# Side-chain changes in a minibinder against an Austropuccinia psidii protein

The target was the reverse transcriptase/retrotransposon-derived protein RNase H-like domain-containing protein from Austropuccinia psidii MF-1.

Target sequence, possibly a single domain: MKISLKKCNFGFEELKALRNVVIGLTLGIDKNKVAAVLLKPIPQNKKEMMSFLGFESYYRQHLKDFAILAKSLYRICDQQTVFEMTQERIKAYEKIKKALTEAPLLIMPDWNIPFKLYIDSCGDGLGAALHQVQIIDDTPTEGLVCYISRQIKPTEARYGASQVLVFGMGT

Starting minibinder sequence: MELTKEQKEMRDFASGILIIVELVMRGADDKVIDEIIEESKNPKAKKALKELKEKMKELVKNN

A model of the two together, with the target as the first chain:
Amino acid sequence: MKISLKKCNFGFEELKALRNVVIGLTLGIDKNKVAAVLLKPIPQNKKEMMSFLGFESYYRQHLKDFAILAKSLYRICDQQTVFEMTQERIKAYEKIKKALTEAPLLIMPDWNIPFKLYIDSCGDGLGAALHQVQIIDDTPTEGLVCYISRQIKPTEARYGASQVLVFGMGT
Amino acid sequence: MELTKEQKEMRDFASGILIIVELVMRGADDKVIDEIIEESKNPKAKKALKELKEKMKELVKNN
Repeated sequence: MKISLKKCNFGFEELKALRNVVIGLTLGIDKNKVAAVLLKPIPQNKKEMMSFLGFESYYRQHLKDFAILAKSLYRICDQQTVFEMTQERIKAYEKIKKALTEAPLLIMPDWNIPFKLYIDSCGDGLGAALHQVQIIDDTPTEGLVCYISRQIKPTEARYGASQVLVFGMGT
Repeated sequence: MELTKEQKEMRDFASGILIIVELVMRGADDKVIDEIIEESKNPKAKKALKELKEKMKELVKNN
């Protein structure tokens, strides 16, 4: 199958893959499954690493910068890559496990008020946090709705700055 | 683990946000971005995603 790509066009399969990135999102944390992951030894082969990454991706909305942290770990699962837990990969693995233990509670979104999107694109990654300011006990309270992240290919990486956008109802 | 209707809508919204941000940053054609937005089944999410597209385009233009 041949796919022709141009600057302003994605292939249809690439757009589907981007949409499927959030298939593993959950709005809740399964504490028993989290505990089981924390006790597992470091992956020893590609199959174990794929299992770990699949499980962690299931909780990615709770995990800041997951796609960026997992970049080197996903590369180890490439069929052409020899499995090797380098120091870089060990650090990435430990950071992802730590992020799971430190995962914040998520608020339920209110579609009738605006969202705040914090965007941080740097290096070879895009990270974002979606927030809302809700009135709780007469006090404006900013809460996290979810984390969003993606690896950016080197030819796509153009920005290294933090940005904040407000959008949605009531803007 | 089964997702509620509300959880599925939020998942789709989060996916839309990520896709729009990246597509605008890559200079994708508006038609491609608009097709993604029109796939949203929640009218409030669709309206929010349209607004996000415009704000992202303005952000990219100024940088």

All structures and binding effects described here were predicted by computation, and none was measured experimentally.

## An interhelical loop and the helix 3 face

Trial 1 tested A28L in a binder loop, where the alanine had no consistent contact with the target. With A28L applied, predicted binding was maintained. The leucine also found no lasting partner, which probably explained why its extra bulk made little difference. Binder K47 lost contact with target M169, and the starting sequence remained the working design.

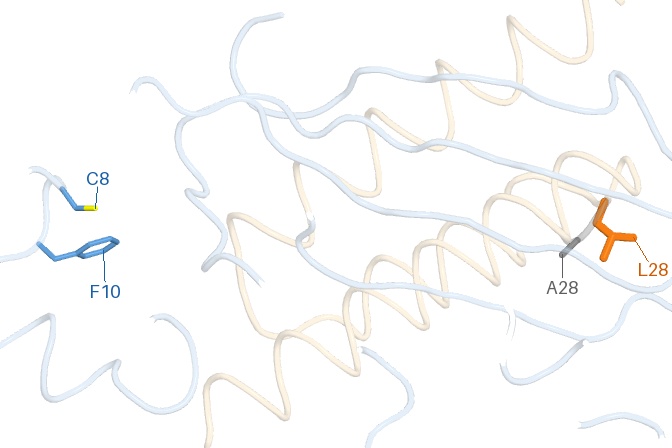
A28L near target C8 and F10, with the old side chain in gray, the new one in orange and target residues in blue. In every panel, a dashed line is a polar contact in that particular model; the text follows the consensus of the predictions, so the two can differ.

Trial 2 introduced A48I in helix 3, where the alanine lay against target F167. Following A48I, the modelled complex showed essentially unchanged binding, and the change was not kept. The isoleucine reached target W111, F115, F167 and G168, but binder F13 and I17 lost target F167, and binder K47 lost target M169. The gains and losses may have cancelled.

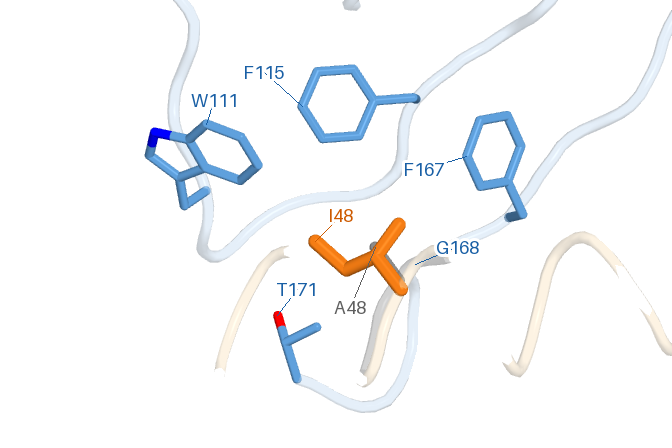
A48I with target W111, F115, F167, G168 and T171.

Trial 3 made E51N in helix 3. The glutamate had touched target F167 and hydrogen-bonded to T171 and the G168 backbone. The computed verdict was that E51N stabilized binding, and it entered the working design. In a shifted pose, the asparagine kept the F167 contact and the backbone bond and also rested against G168. Binder A48 gained target G168, while binder K44 gained target M169 and lost its bond to N112. A shorter, neutral amide may have suited this partly nonpolar site better than a carboxylate, which is costly to remove from water.

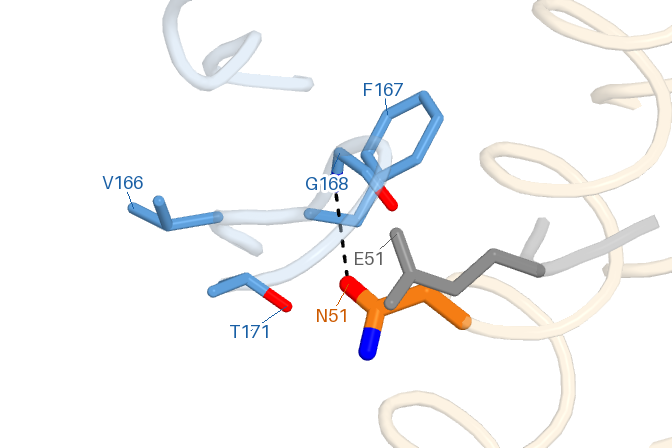
E51N with target V166, F167, G168 and T171.

## The aromatic patch and its surroundings

Trial 4 combined E6R+F13H+I36L. In binder helix 1, E6 had grazed target M108 and F13 had nestled among target W111, F115, L130 and F167. Binder I36, in helix 2, had no regular target partner. In short, the prediction was worse binding, and the set was dropped. The arginine settled against M108, but the histidine retained only W111. Loss of the phenylalanine's hydrophobic packing was a plausible cause, although no change was tested alone.

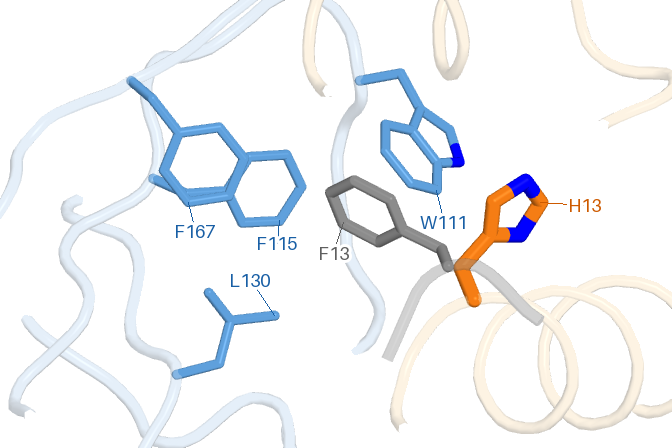
F13H with target W111, F115, L130 and F167.

Trial 5 placed G16D in helix 1, at a glycine without sustained target contact. With G16D applied, binding was expected to hold level, and the working design kept its glycine. The aspartate did not engage the target either, so its charge presumably had little to act on.

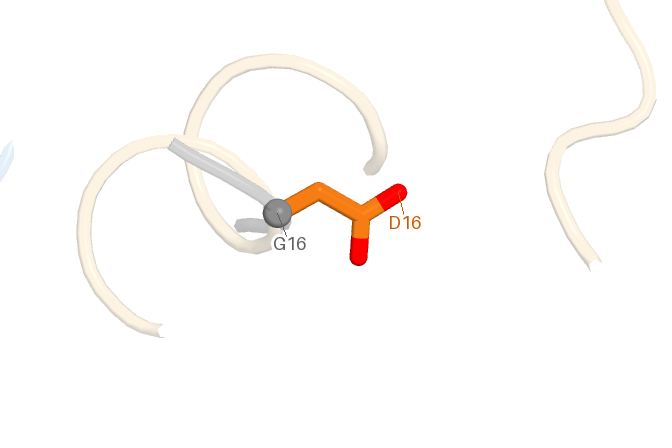
G16D, with no target residue near enough to be drawn.

Trial 6 combined M1L+A48I+M56Y. The binder's N-terminal M1 had touched target Y58, while in helix 3, A48 had met target F167 and G168 and M56 had met target L165. Following these changes, the complex showed improved predicted binding, and all three were carried forward. The leucine stayed on Y58, and the isoleucine added target W111, F115 and M169. The tyrosine kept L165 and added target I119 and Q163, hydrogen-bonding to the latter. Fuller packing along helix 3 probably helped. A48I alone had been neutral, which made M56Y an appealing explanation, but that test preceded E51N and no single change could be credited.

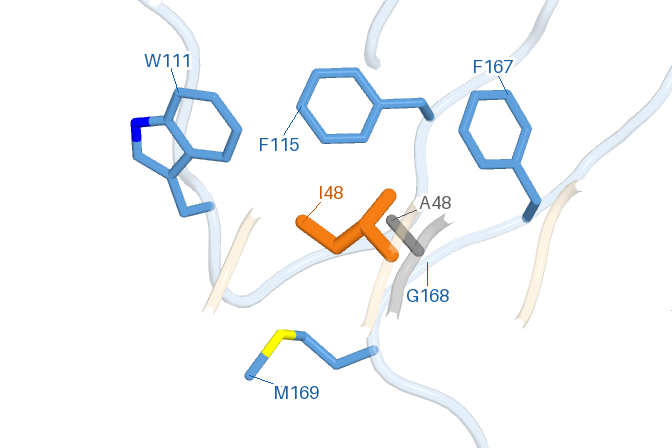
A48I with target W111, F115, F167, G168 and M169.

## The polar edge around target R150 and the binder's C terminus

Trial 7 made I19D in helix 1, where the isoleucine had only brushed target R150. The change was computed to be stabilizing for binding and joined the working design. The aspartate formed a salt bridge with R150, and pairing that positive charge was the likely benefit. Further along the helix, binder R11 gained hydrogen bonds to the backbone of target S57 and Y58, and binder F13 gained contact with target L130, which may also have contributed.

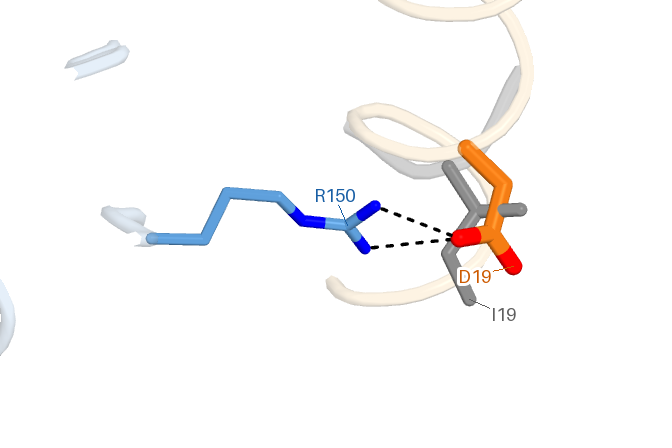
I19D with target R150.

Trial 8 tested E22Q in helix 1. The glutamate had formed a salt bridge with target R150 and leaned on I152. In brief, the prediction for E22Q was no real change in binding, and it was not adopted. The glutamine hydrogen-bonded to R150, as did binder S15. With binder D19 still supplying a negative charge, neutral partners apparently sufficed.

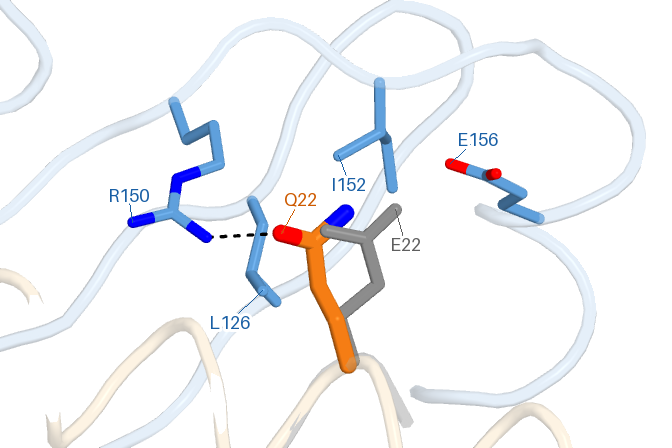
E22Q with target L126, R150, I152 and E156.

Trial 9 introduced N63S at the binder's C terminus, where the asparagine had marginal contact with target Q163. With N63S applied, modelled binding was maintained, and the working design stayed as it was. The serine had no persistent partner, suggesting that this end of the chain contributed little.

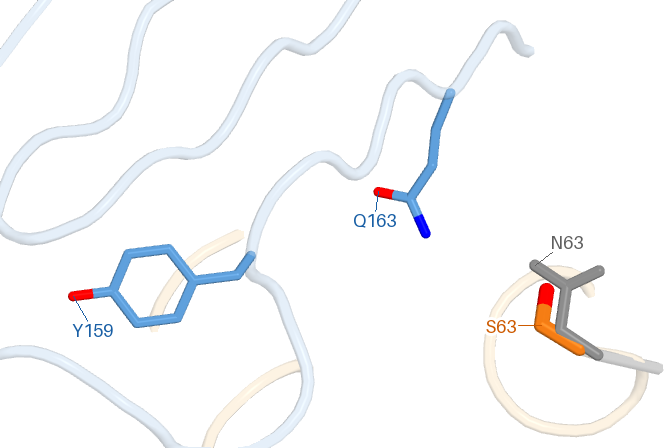
N63S with target Y159 and Q163.

Trial 10 made R26L in helix 1, replacing an arginine that lay along target E156 and formed a salt bridge with it. Following R26L, the complex showed about the same computed binding, and the arginine was retained. The leucine still touched E156 but could not pair with its charge. The bridge was therefore probably worth little, as is common for ion pairs exposed to water.

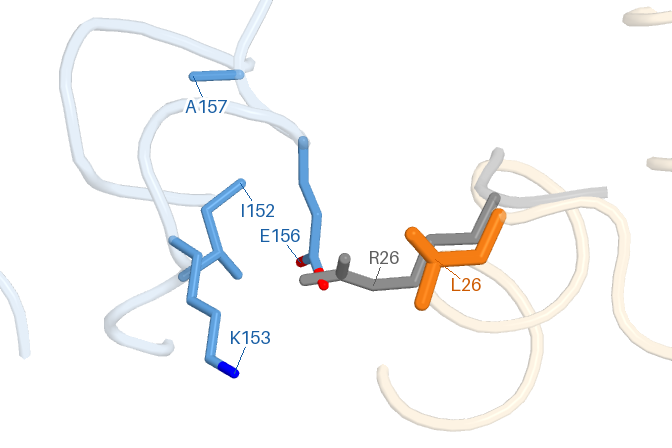
R26L with target I152, K153, E156 and A157.

## The sites beside target V145 and Q163

Trial 11 tested M10W in helix 1, where the methionine rested on target V145. The predicted verdict was that M10W destabilized binding, and it was discarded. The tryptophan spread across target P109, W111, L130 and V145. However, binder L3 lost target Y58, and binder R11 lost its bonds to the backbone of target S57 and Y58. The rigid ring may have gained its contacts by displacing more useful ones nearby.

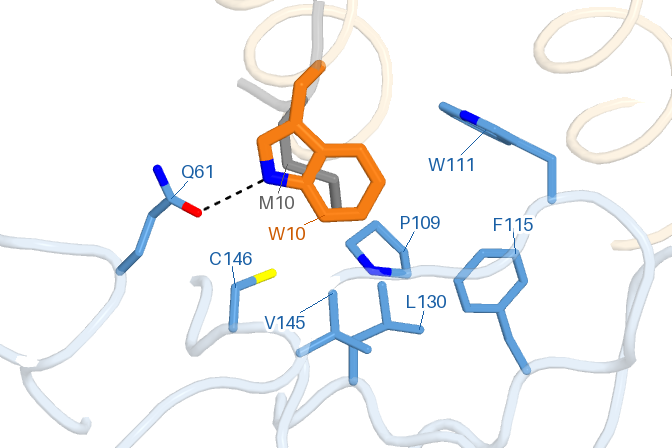
M10W with surrounding target residues, including P109, W111, L130 and V145.

Trial 12 replaced the same methionine beside target V145 through M10L. Put briefly, no change in binding was predicted, and the methionine stayed. The leucine preserved the V145 contact without altering others. Both substitutions fitted a site that accommodated a medium-sized hydrophobic side chain more readily than a bulky one.

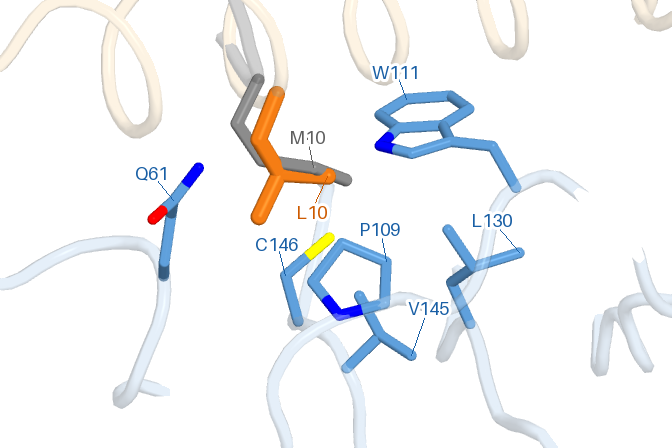
M10L with surrounding target residues, including P109, W111, L130 and V145.

Trial 13 applied N63V to the terminal asparagine that skimmed target Q163. With N63V in place, binding was expected to be maintained, and the change was not taken up. Like serine, valine made no reliable target contact, so polarity seemed to matter little here.

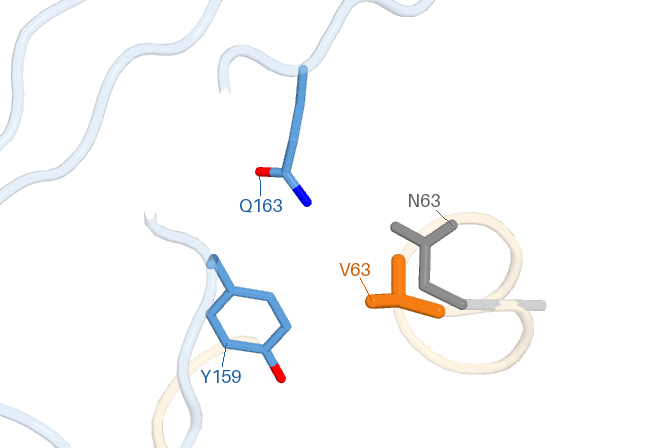
N63V with target Y159 and Q163.

## The hydrophobic center and its flanks

Trial 14 introduced L52K in helix 3, where the leucine sat against target F167. Following L52K, predicted binding was severely impaired, and the change was rejected. The variant could not be placed on the target with confidence, so its contacts were unknown. A likely reason was the cost of burying a charge at a hydrophobic contact, although disruption of the binder's own fold was also possible.

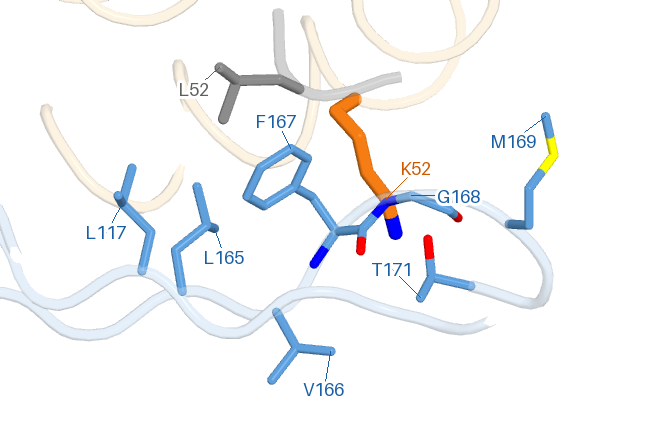
L52K laid onto the working design's pose, with nearby target residues including L117, L165 and F167.

Trial 15 combined R11Y+D19S+K44S. Binder R11 had touched target R60 and hydrogen-bonded to the S57 and Y58 backbone, and binder D19 had paired with target R150. In helix 3, binder K44 had lain on target W111 and hydrogen-bonded to N112. The set was computed to be destabilizing for binding and was not kept. The tyrosine only grazed target R60 and Q61, binder S19 offered R150 a hydrogen bond in place of the salt bridge, and binder S44 touched target M169. Weaker polar anchoring probably explained the result, consistent with the earlier gain from I19D, but the individual effects were not separated.

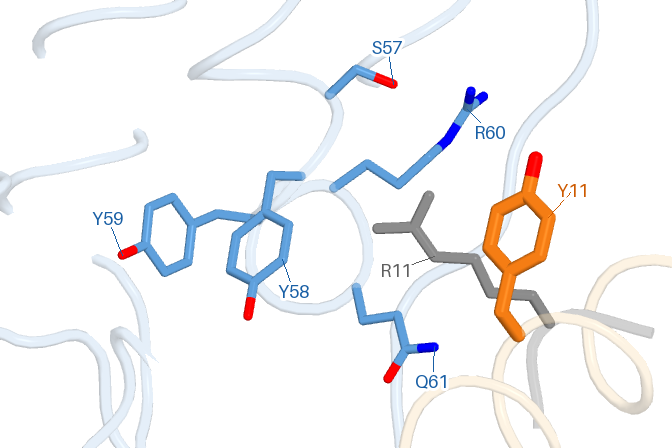
R11Y with target S57, Y58, Y59, R60 and Q61.

Trial 16 made V21L in helix 1, where the valine met target I119 and L126. In short, V21L was predicted to leave binding about the same, and the valine remained. The leucine additionally reached target L117, while binder K55 lost its packing against target F167, as did binder Y56 against target Q163. These differences may have offset one another.

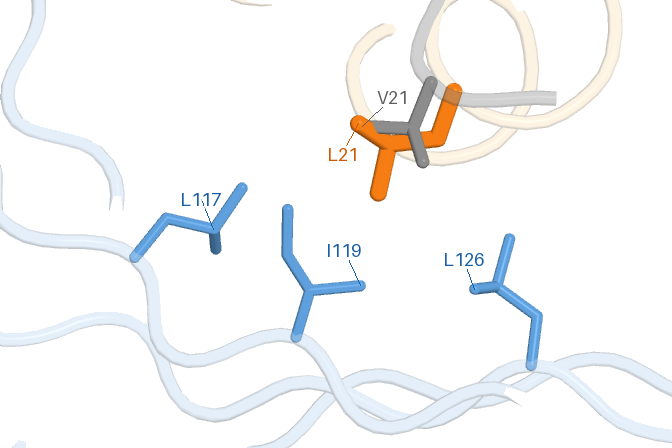
V21L with target L117, I119 and L126.

## Contacts around target Y58, I148 and W111

Trial 17 tested L1P at the binder's N terminus, where the leucine touched target Y58. With L1P applied, computed binding was maintained, and the working design kept its leucine. The proline also lay against Y58, as methionine had originally, suggesting that several nonpolar shapes could serve.

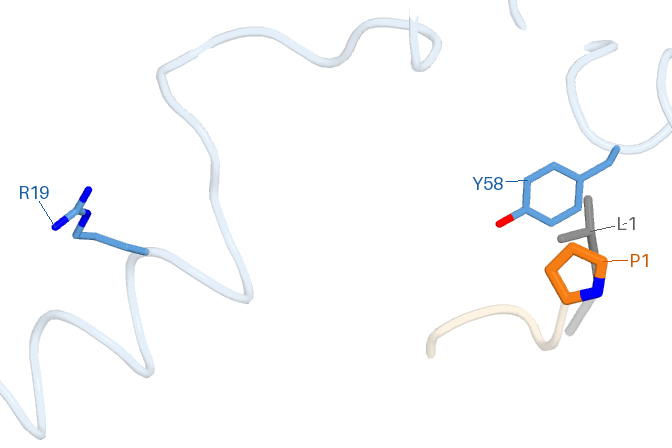
L1P with target R19 and Y58.

Trial 18 combined Q7F+L18S+N51H. In helix 1, binder Q7 had lightly contacted target Y58, and binder L18 had fitted against target L126, I148, S149 and R150. Binder N51 had hydrogen-bonded to target T171 and the G168 backbone. Following these changes, the modelled complex showed impaired binding, and they were set aside. The phenylalanine reached target N20 and L27, while binder L1 and L3 left target Y58. The serine made only a hydrogen bond to R150. The histidine touched target F167 and kept the G168 bond but lost T171. Removal of the leucine's broad hydrophobic contact was a plausible cause, though either other change could have contributed.

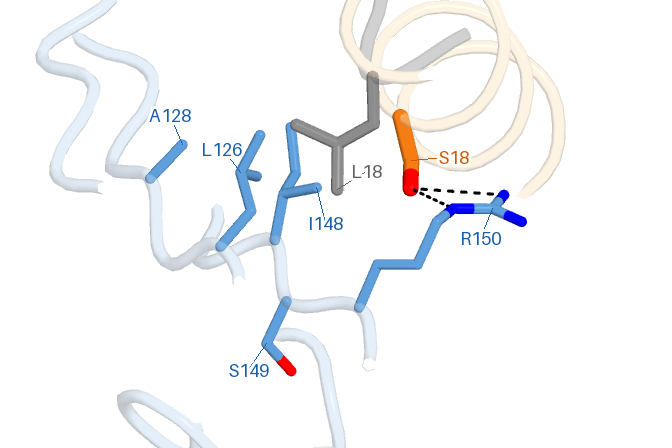
L18S with target L126, A128, I148, S149 and R150.

Trial 19 made K44H in helix 3, at the lysine that rested on target W111 and hydrogen-bonded to N112. The predicted verdict on K44H was neutral for binding, and the lysine stayed. The histidine kept W111 but not the N112 bond, which therefore appeared dispensable.

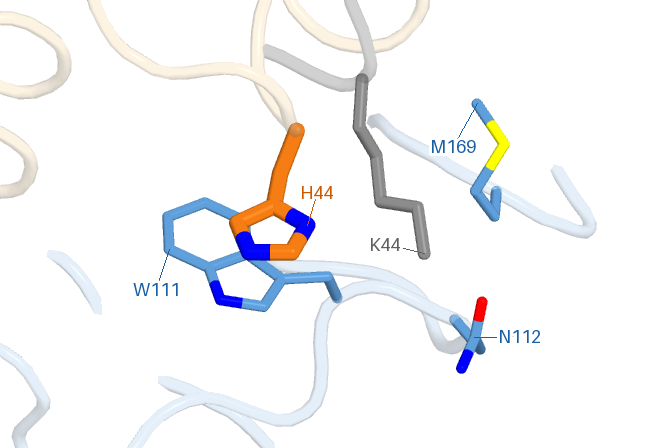
K44H with target W111, N112 and M169.

## The interface as a whole

The best design was the working design established in trial 7, carrying M1L+I19D+A48I+E51N+M56Y. It was predicted to bind far better than the starting sequence, and its interface was modelled with confidence.

Final minibinder sequence: LELTKEQKEMRDFASGILDIVELVMRGADDKVIDEIIEESKNPKAKKILKNLKEKYKELVKNN

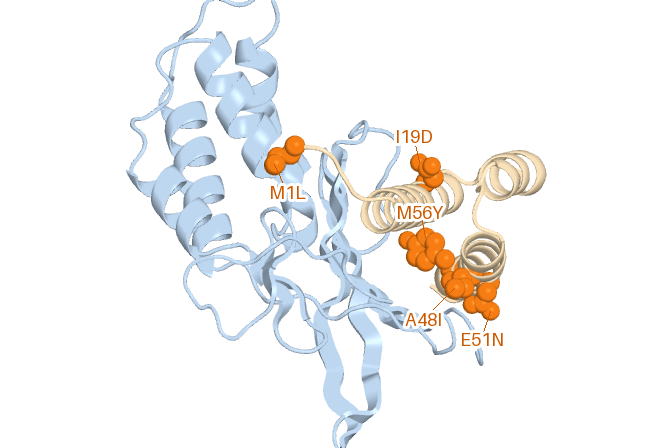
The final complex, with the target in pale blue, the binder in pale orange and side chains that differ from the start as orange spheres.

The predictions favored a hydrophobic face built from helices 1 and 3. Binder F13, I17, L18 and V21 covered a target surface that included W111, F115, L117, L126, L130 and I148, while binder I48 and L52 met target F167. Binder Y56 combined ring packing with a hydrogen bond to target Q163, although its benefit was seen only together with M1L and A48I. The clearest individual gains were polar: a neutral amide at binder position 51 beside the target G168 backbone, and a carboxylate at position 19 opposite target R150. Binder R11 added hydrogen bonds to the backbone of target S57 and Y58.

The models accepted either medium-sized nonpolar residue tried at each of binder positions 10 and 21, and were largely indifferent to the single changes at 1, 16, 22, 26, 28, 44 and 63. They disfavored tryptophan at position 10, along with combinations that put polar residues at 13 or 18 or removed R11, D19 and K44 together. Above all, they disfavored replacing the leucine at binder position 52 with a charged lysine beside target F167.